# Fitting a minibinder to a putative restriction endonuclease

The surface at issue here spans a helical stretch, a few strand residues and several loop segments, including one near the start of the chain. It belongs to the target, a putative restriction endonuclease domain-containing protein from a Phycisphaerales bacterium.

The target sequence: MSAAPRYPREIGCAGLRMSARDYAELGELPDRTELIDGVVVMSPSPARAHNELLAEILFQLKAFARGNAGIRVFPETDLYLKANSVYRPDLAAYRAGRLPPVIERLTLPPDLIVEVLSPATKALDLITKRDDYEAFGVAEYWAADPVNGAIRCWRRQGAALAEMPAQGGSLASDALPGFVLDLAALARIVRG

The starting minibinder, 64 residues long: MRRKRQFLVYAYSASEPGPHVFPLDEDDVKRLLRDDPDDDYFFIDEEGREYVVEDGEMVRYRRR

Predicted complex (target, then binder):
Amino acid sequence: MSAAPRYPREIGCAGLRMSARDYAELGELPDRTELIDGVVVMSPSPARAHNELLAEILFQLKAFARGNAGIRVFPETDLYLKANSVYRPDLAAYRAGRLPPVIERLTLPPDLIVEVLSPATKALDLITKRDDYEAFGVAEYWAADPVNGAIRCWRRQGAALAEMPAQGGSLASDALPGFVLDLAALARIVRG
Amino acid sequence: MRRKRQFLVYAYSASEPGPHVFPLDEDDVKRLLRDDPDDDYFFIDEEGREYVVEDGEMVRYRRR
Repeated sequence: MSAAPRYPREIGCAGLRMSARDYAELGELPDRTELIDGVVVMSPSPARAHNELLAEILFQLKAFARGNAGIRVFPETDLYLKANSVYRPDLAAYRAGRLPPVIERLTLPPDLIVEVLSPATKALDLITKRDDYEAFGVAEYWAADPVNGAIRCWRRQGAALAEMPAQGGSLASDALPGFVLDLAALARIVRG
Repeated sequence: MRRKRQFLVYAYSASEPGPHVFPLDEDDVKRLLRDDPDDDYFFIDEEGREYVVEDGEMVRYRRR
């Protein structure tokens, strides 16, 4: 006799196995999806706090990019880094000179990736994705906690991403020299 | 390197609509259940076996 769990219903492509090529050919999907190790990953629409935190980080990053020609910032954009995976981080940023002027797809590892964490997928974001981004050569990875506005930061040291000590007040990016995120702004957003 | 068992995870949070659907290996499932024990989970392994959570552990689920 089992508990009465929420038994999965058919949810479009969620859980199907396919190549990154086949995934890319699906076109616009009805839900937020990624492809991870050949499996279609589906996430519900994010909570309001998640979206507000992401919007603030994006705003500060875009403001920096306006003063720093050639820096490119991509919210919610597919990354084609691995044959059986298509990632869609909340934010990806590239230093000047990393990307050609016209691009169809992002196939180079970003210099900075930011993920705003989801309650149910912390292990996916903090372990699986971080390990993959490390292997691909991502220079800096930030995981933002929508409960408290704190950011965990990993920076490339040689071949590995190493977690940096917790920061107070502000967080400077090594990958985007001169960019400094105002953490107090994030804390104010999550407080209300 | 040893190949770990893989699971398709369906995670339902009270704070979010609908499930998150994503793969995890067995060690990461244990970490998930330790860190977020209050969410509803349903698992399917690579052979289609279904699992639920009882007392913080993943156990086989058989539909009535």

Each round makes one edit to the working design, the best-ranked variant so far, and compares the two. All structures and outcomes are computed predictions, and none has been tested in the lab. At the outset, the binder cannot be placed on the target with confidence.

## Round 1: Tryptophan in place of Glu16

Tryptophan in place of the binder's Glu16 leaves the prediction about the same. This loop position trades a negative charge for a large ring, but neither version docks convincingly. The start remains the working design.

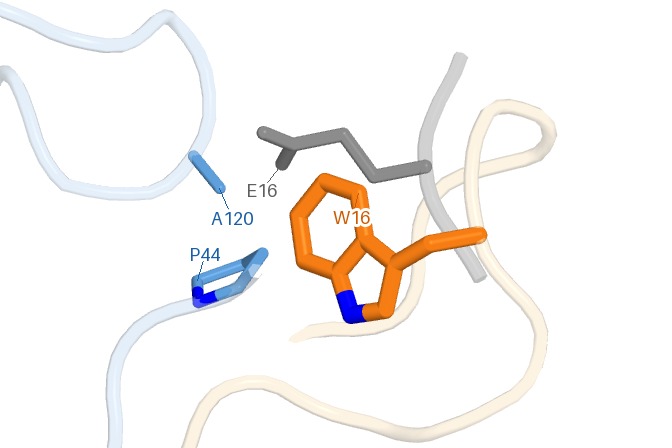
Tryptophan (orange) in place of Glu16 (gray) near target Pro44 and Ala120 (blue), with the old binder laid onto the new pose. Dashes in these pictures mark polar contacts in a single prediction; only those that persist from model to model count as bonds in the text.

## Round 2: Phenylalanine in place of Asp36

Phenylalanine in place of Asp36, in a binder loop, brings a large predicted gain. The binder now has a defined pose, with the ring against target Lys122, Ala123, Leu126 and Ile127. This mostly nonpolar helical patch probably welcomes a ring more than a carboxylate, which is costly to pull out of water. The edit is kept.

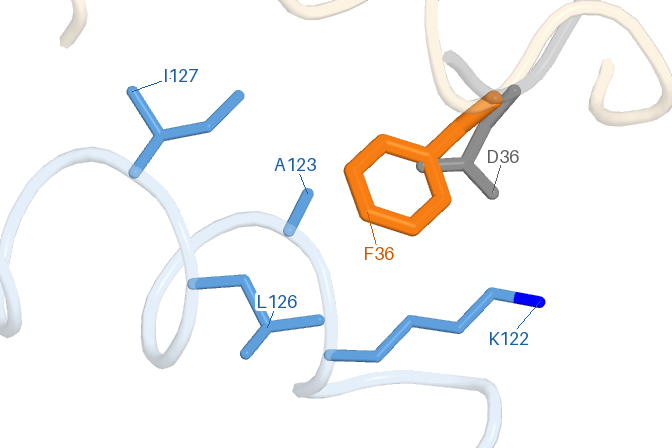
Phenylalanine in place of Asp36 by target Lys122, Ala123, Leu126 and Ile127, with the old binder overlaid on the new pose.

## Round 3: Serine in place of Val21

A large predicted loss follows from serine in place of Val21. The valine, on the binder's second strand, rests against target Ile11 and Ala14; with serine, no reliable pose emerges. A small polar side chain seems a poor match for these nonpolar neighbors, and valine stays.

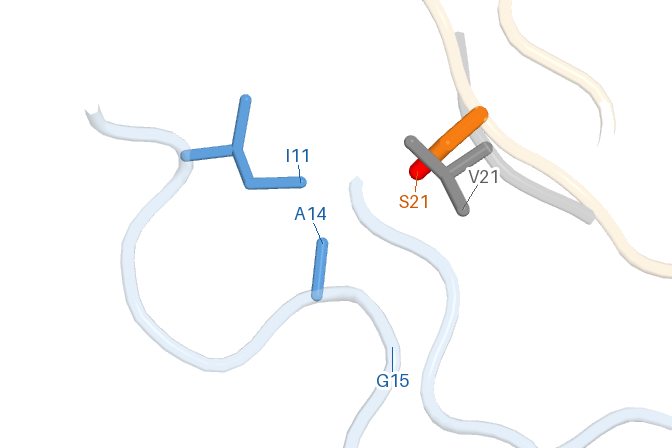
Serine in place of Val21, with target Ile11, Ala14 and Gly15.

## Round 4: Tyrosine in place of Val21

Tyrosine in place of Val21 is also a large predicted loss. It exchanges valine's partners for contact with target Val41 and a hydrogen bond to the backbone of target Val40. Meanwhile, binder Leu8 leaves target Gly15, and binder His20 and Phe22 leave target Val41. Taken with serine, this suggests the site needs something both compact and nonpolar.

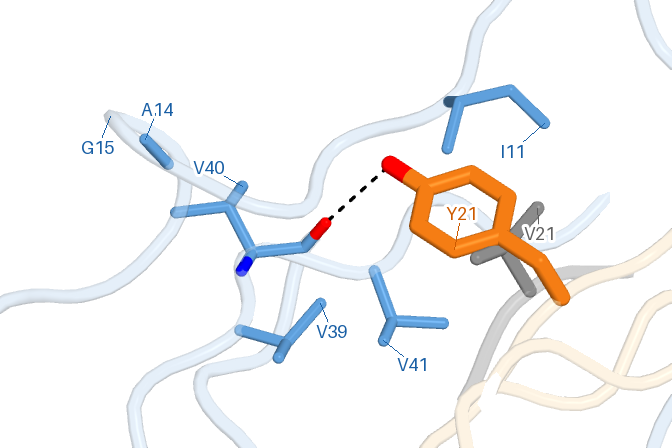
Tyrosine in place of Val21 among target Ile11, Ala14, Val40 and Val41.

## Round 5: Valine in place of Pro23

With valine in place of Pro23, the design takes a large predicted loss. Proline, also on the second strand, sits against target Ile36 and Val39, whereas the valine variant cannot be placed confidently. Both are nonpolar, so proline's shape or its restricted backbone may be what matters. Proline stays.

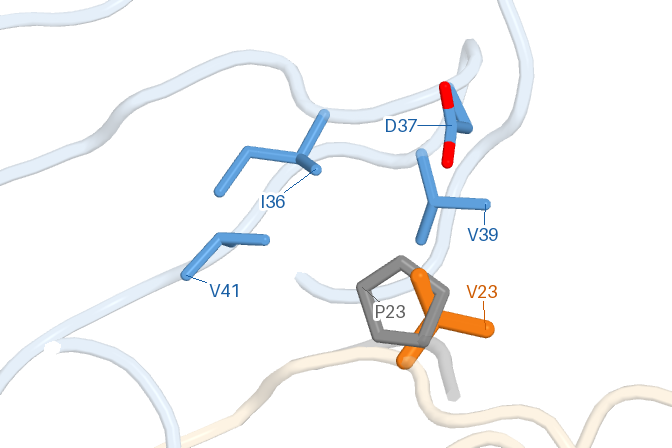
Valine in place of Pro23, near target Ile36 and Val39.

## Round 6: Tyrosine in place of Phe36

Tyrosine in place of Phe36 produces a large predicted loss. The pose that held the ring against the target's helical patch becomes uncertain. Only a hydroxyl has been added, so the likely trouble is crowding, or burying a polar group without a partner. The working design retains phenylalanine.

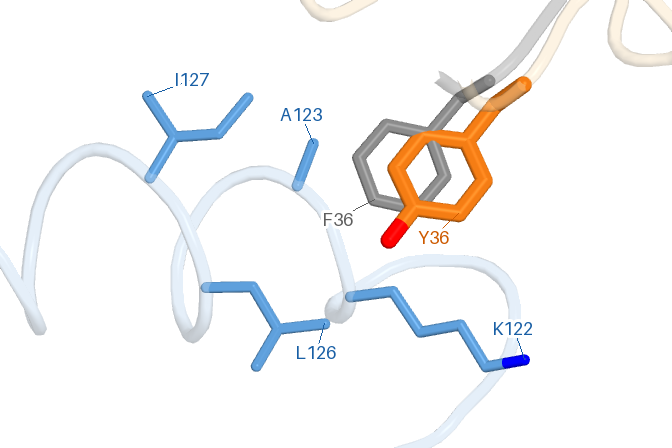
Tyrosine in place of Phe36, beside target Lys122, Ala123, Leu126 and Ile127.

## Round 7: Methionine in place of Leu24

Methionine in place of Leu24 gives a predicted gain. From the second strand, leucine only grazes target Ile127 and Thr128, while methionine settles against Ile127, perhaps because its unbranched chain adapts more easily. Binder Asp40 also picks up a salt bridge with target Arg6. Methionine joins the working design.

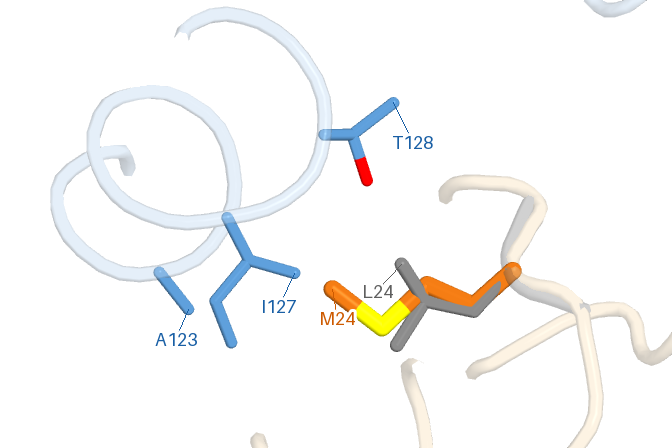
Methionine in place of Leu24, with target Ala123, Ile127 and Thr128.

## Round 8: Valine in place of Phe22

For valine in place of Phe22, the result is a large predicted loss. The second-strand ring spans target Val41 and Leu124, but valine reaches only Leu124. Binder Met24 also loses target Ile127, and binder Phe36 loses target Leu126, suggesting that the ring helps seat other parts of the interface. The edit is dropped.

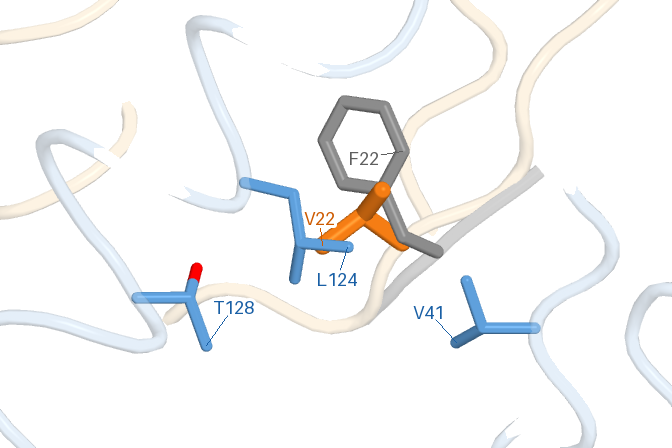
Valine in place of Phe22, near target Val41, Leu124 and Thr128.

## Round 9: Glycine in place of Arg31

Glycine in place of Arg31, in the binder's helix, comes out as a predicted loss. Arginine lies against target Ile127 and forms a salt bridge with target Asp131, though it is near the like charge of target Arg130. Glycine hardly reaches Ile127 and may also loosen the helix. These costs apparently outweigh a new hydrogen bond from binder Asp28 to target Thr128, and arginine stays.

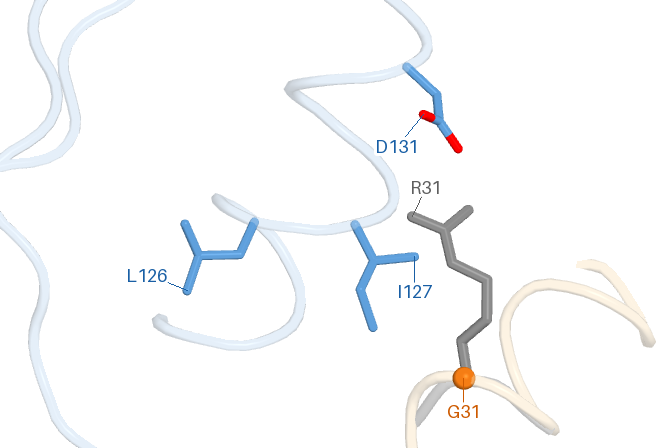
Glycine in place of Arg31, with target Leu126, Ile127 and Asp131.

## Round 10: Tryptophan in place of Val52

Tryptophan in place of Val52 is about neutral in the prediction. Valine, on the binder's fourth strand, touches target Pro5, and tryptophan adds target Ala3 and Ala4. Extra contact with a possibly flexible chain end may be worth little. The working design is unchanged.

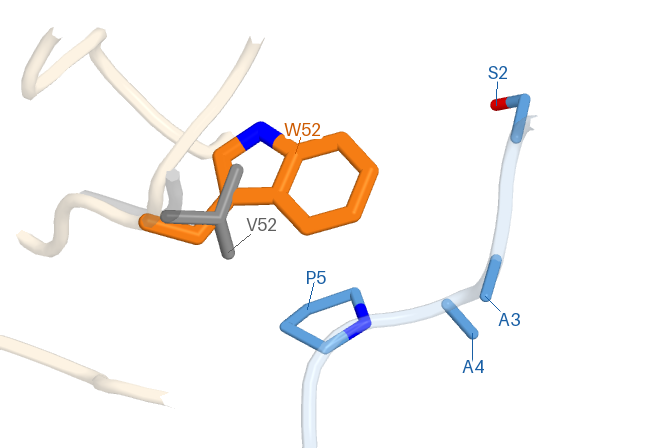
Tryptophan in place of Val52, alongside target Ala3, Ala4 and Pro5.

## Round 11: Valine in place of Phe42

The prediction holds roughly steady with valine in place of Phe42. The ring, on the binder's third strand, meets target Tyr7 and Pro8, while valine has no lasting contact. Binder Tyr10 also loses target Pro8, and binder Tyr12 and Asp40 lose target Arg6. The contacts do not explain why this costs so little. The edit is not adopted.

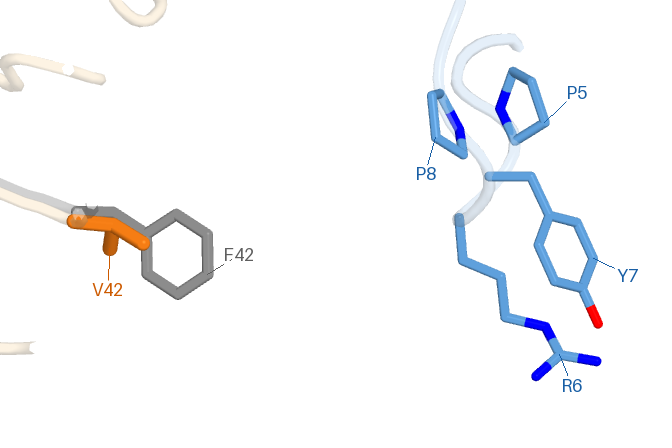
Valine in place of Phe42, by target Arg6, Tyr7 and Pro8.

## Round 12: Methionine in place of Pro23

Methionine in place of Pro23 leads to a large predicted loss. Proline's fit against target Ile36 and Val39 again gives way to an uncertain pose. A flexible chain does not stand in for it any more than branched valine does, which points to the compact, rigid ring. Proline remains.

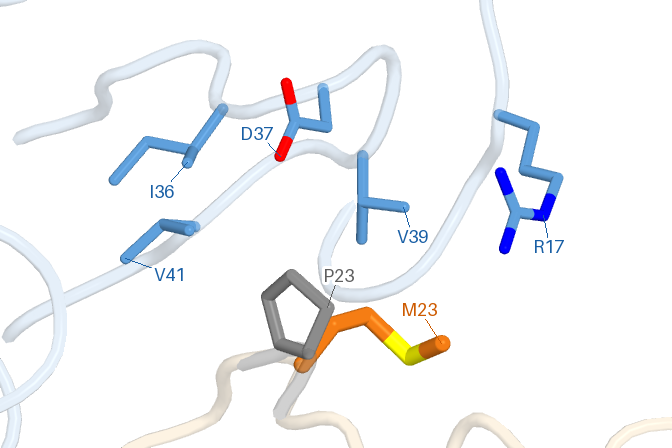
Methionine in place of Pro23, with target Ile36, Val39 and Val41.

## Round 13: Alanine in place of His20

Alanine in place of His20 yields a predicted gain. Histidine, on the second strand, touches target Val41, Ala120 and Thr121, and hydrogen-bonds to target Ser43 and the Ala120 backbone. Alanine keeps just the packing against Ala120.

Elsewhere, binder Val21 gains a backbone-to-backbone hydrogen bond with target Met42. Binder Ser13 and Met24 reach target Pro119 and Ala123 respectively, though binder Glu16 stops packing against target Ala120. The smaller side chain plausibly lets the two backbones draw together. Alanine is carried forward.

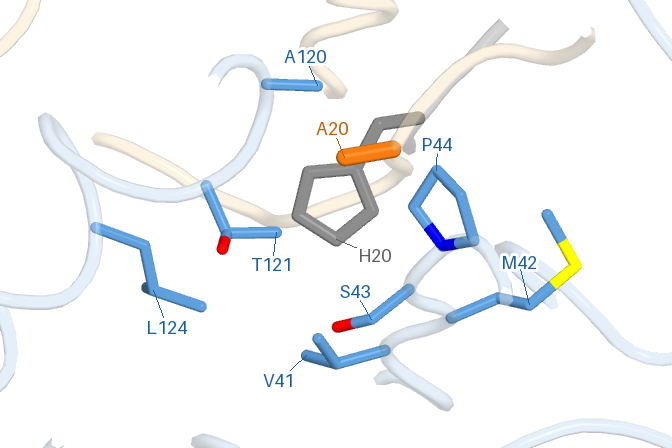
Alanine in place of His20 amid target Val41, Met42, Ser43, Ala120 and Thr121.

## Round 14: Arginine in place of Gly18

Arginine in place of Gly18 makes little predicted difference. The loop glycine brushes target Pro44, whereas arginine forms a salt bridge with target Asp31. Binder Glu16, however, loses its contact with target Pro119 and its hydrogen bond to the target's Ala120 backbone. The changes may cancel, and glycine stays.

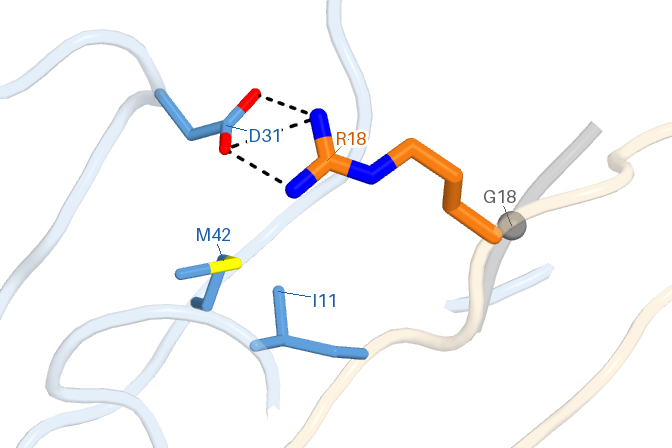
Arginine in place of Gly18, with target Ile11, Asp31 and Met42.

## Round 15: Proline in place of Asp39

Proline in place of Asp39 delivers a predicted gain. This binder loop position gives up a salt bridge with target Lys122 for a glancing contact with target Pro119. Binder Ala11 now meets target Ala120 and binder Glu16 hydrogen-bonds to target Ser118, while binder Ser13 leaves Pro119. Proline's own contact hardly explains the result; it may stiffen the loop in a useful shape. The edit is kept.

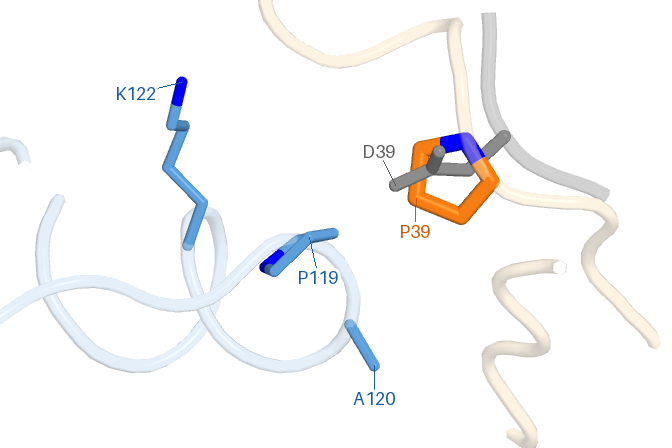
Proline in place of Asp39, near target Pro119, Ala120 and Lys122.

## The resulting design

The best design combines phenylalanine in place of Asp36, methionine in place of Leu24, alanine in place of His20 and proline in place of Asp39. It shows a large predicted gain over the start, and its interface is modelled with confidence.

Its sequence: MRRKRQFLVYAYSASEPGPAVFPMDEDDVKRLLRDFPDPDYFFIDEEGREYVVEDGEMVRYRRR

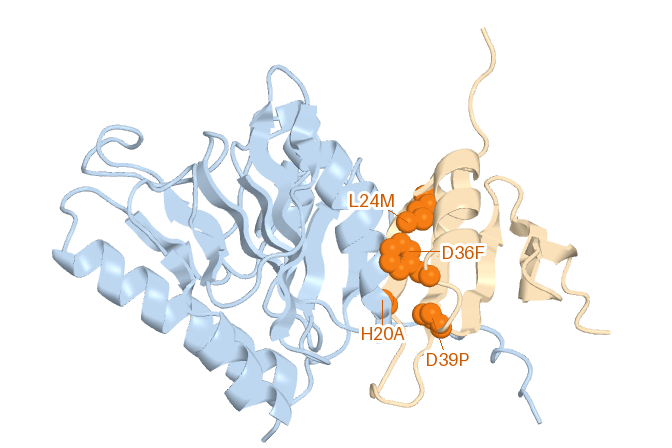
The whole complex, with the target pale blue, the binder pale orange and side chains that differ from the start as orange spheres.

## What this target wants from a binder

The predictions favor nonpolar cover for the target's helical patch. Binder Phe36 lies across target Lys122, Ala123, Leu126 and Ile127, with flexible Met24 from the binder sharing that surface. Binder Arg31 adds a positive charge opposite target Asp131.

Along the binder's second strand, they favor closely matched shapes: small Ala20, compact nonpolar Val21 with its backbone bonded to target Met42, aromatic Phe22 across target Val41 and Leu124, and rigid Pro23 against target Ile36 and Val39. Proline is also preferred to aspartate at binder position 39.

They argue against aspartate or tyrosine at binder position 36, serine or tyrosine at 21, valine at 22, valine or methionine at 23, and glycine at 31. Adding or removing contacts near the start of the target chain changes little. Nor do they reward every polar contact: a side-chain hydrogen bond or salt bridge can be worth giving up when the surrounding residues appear to fit better without it.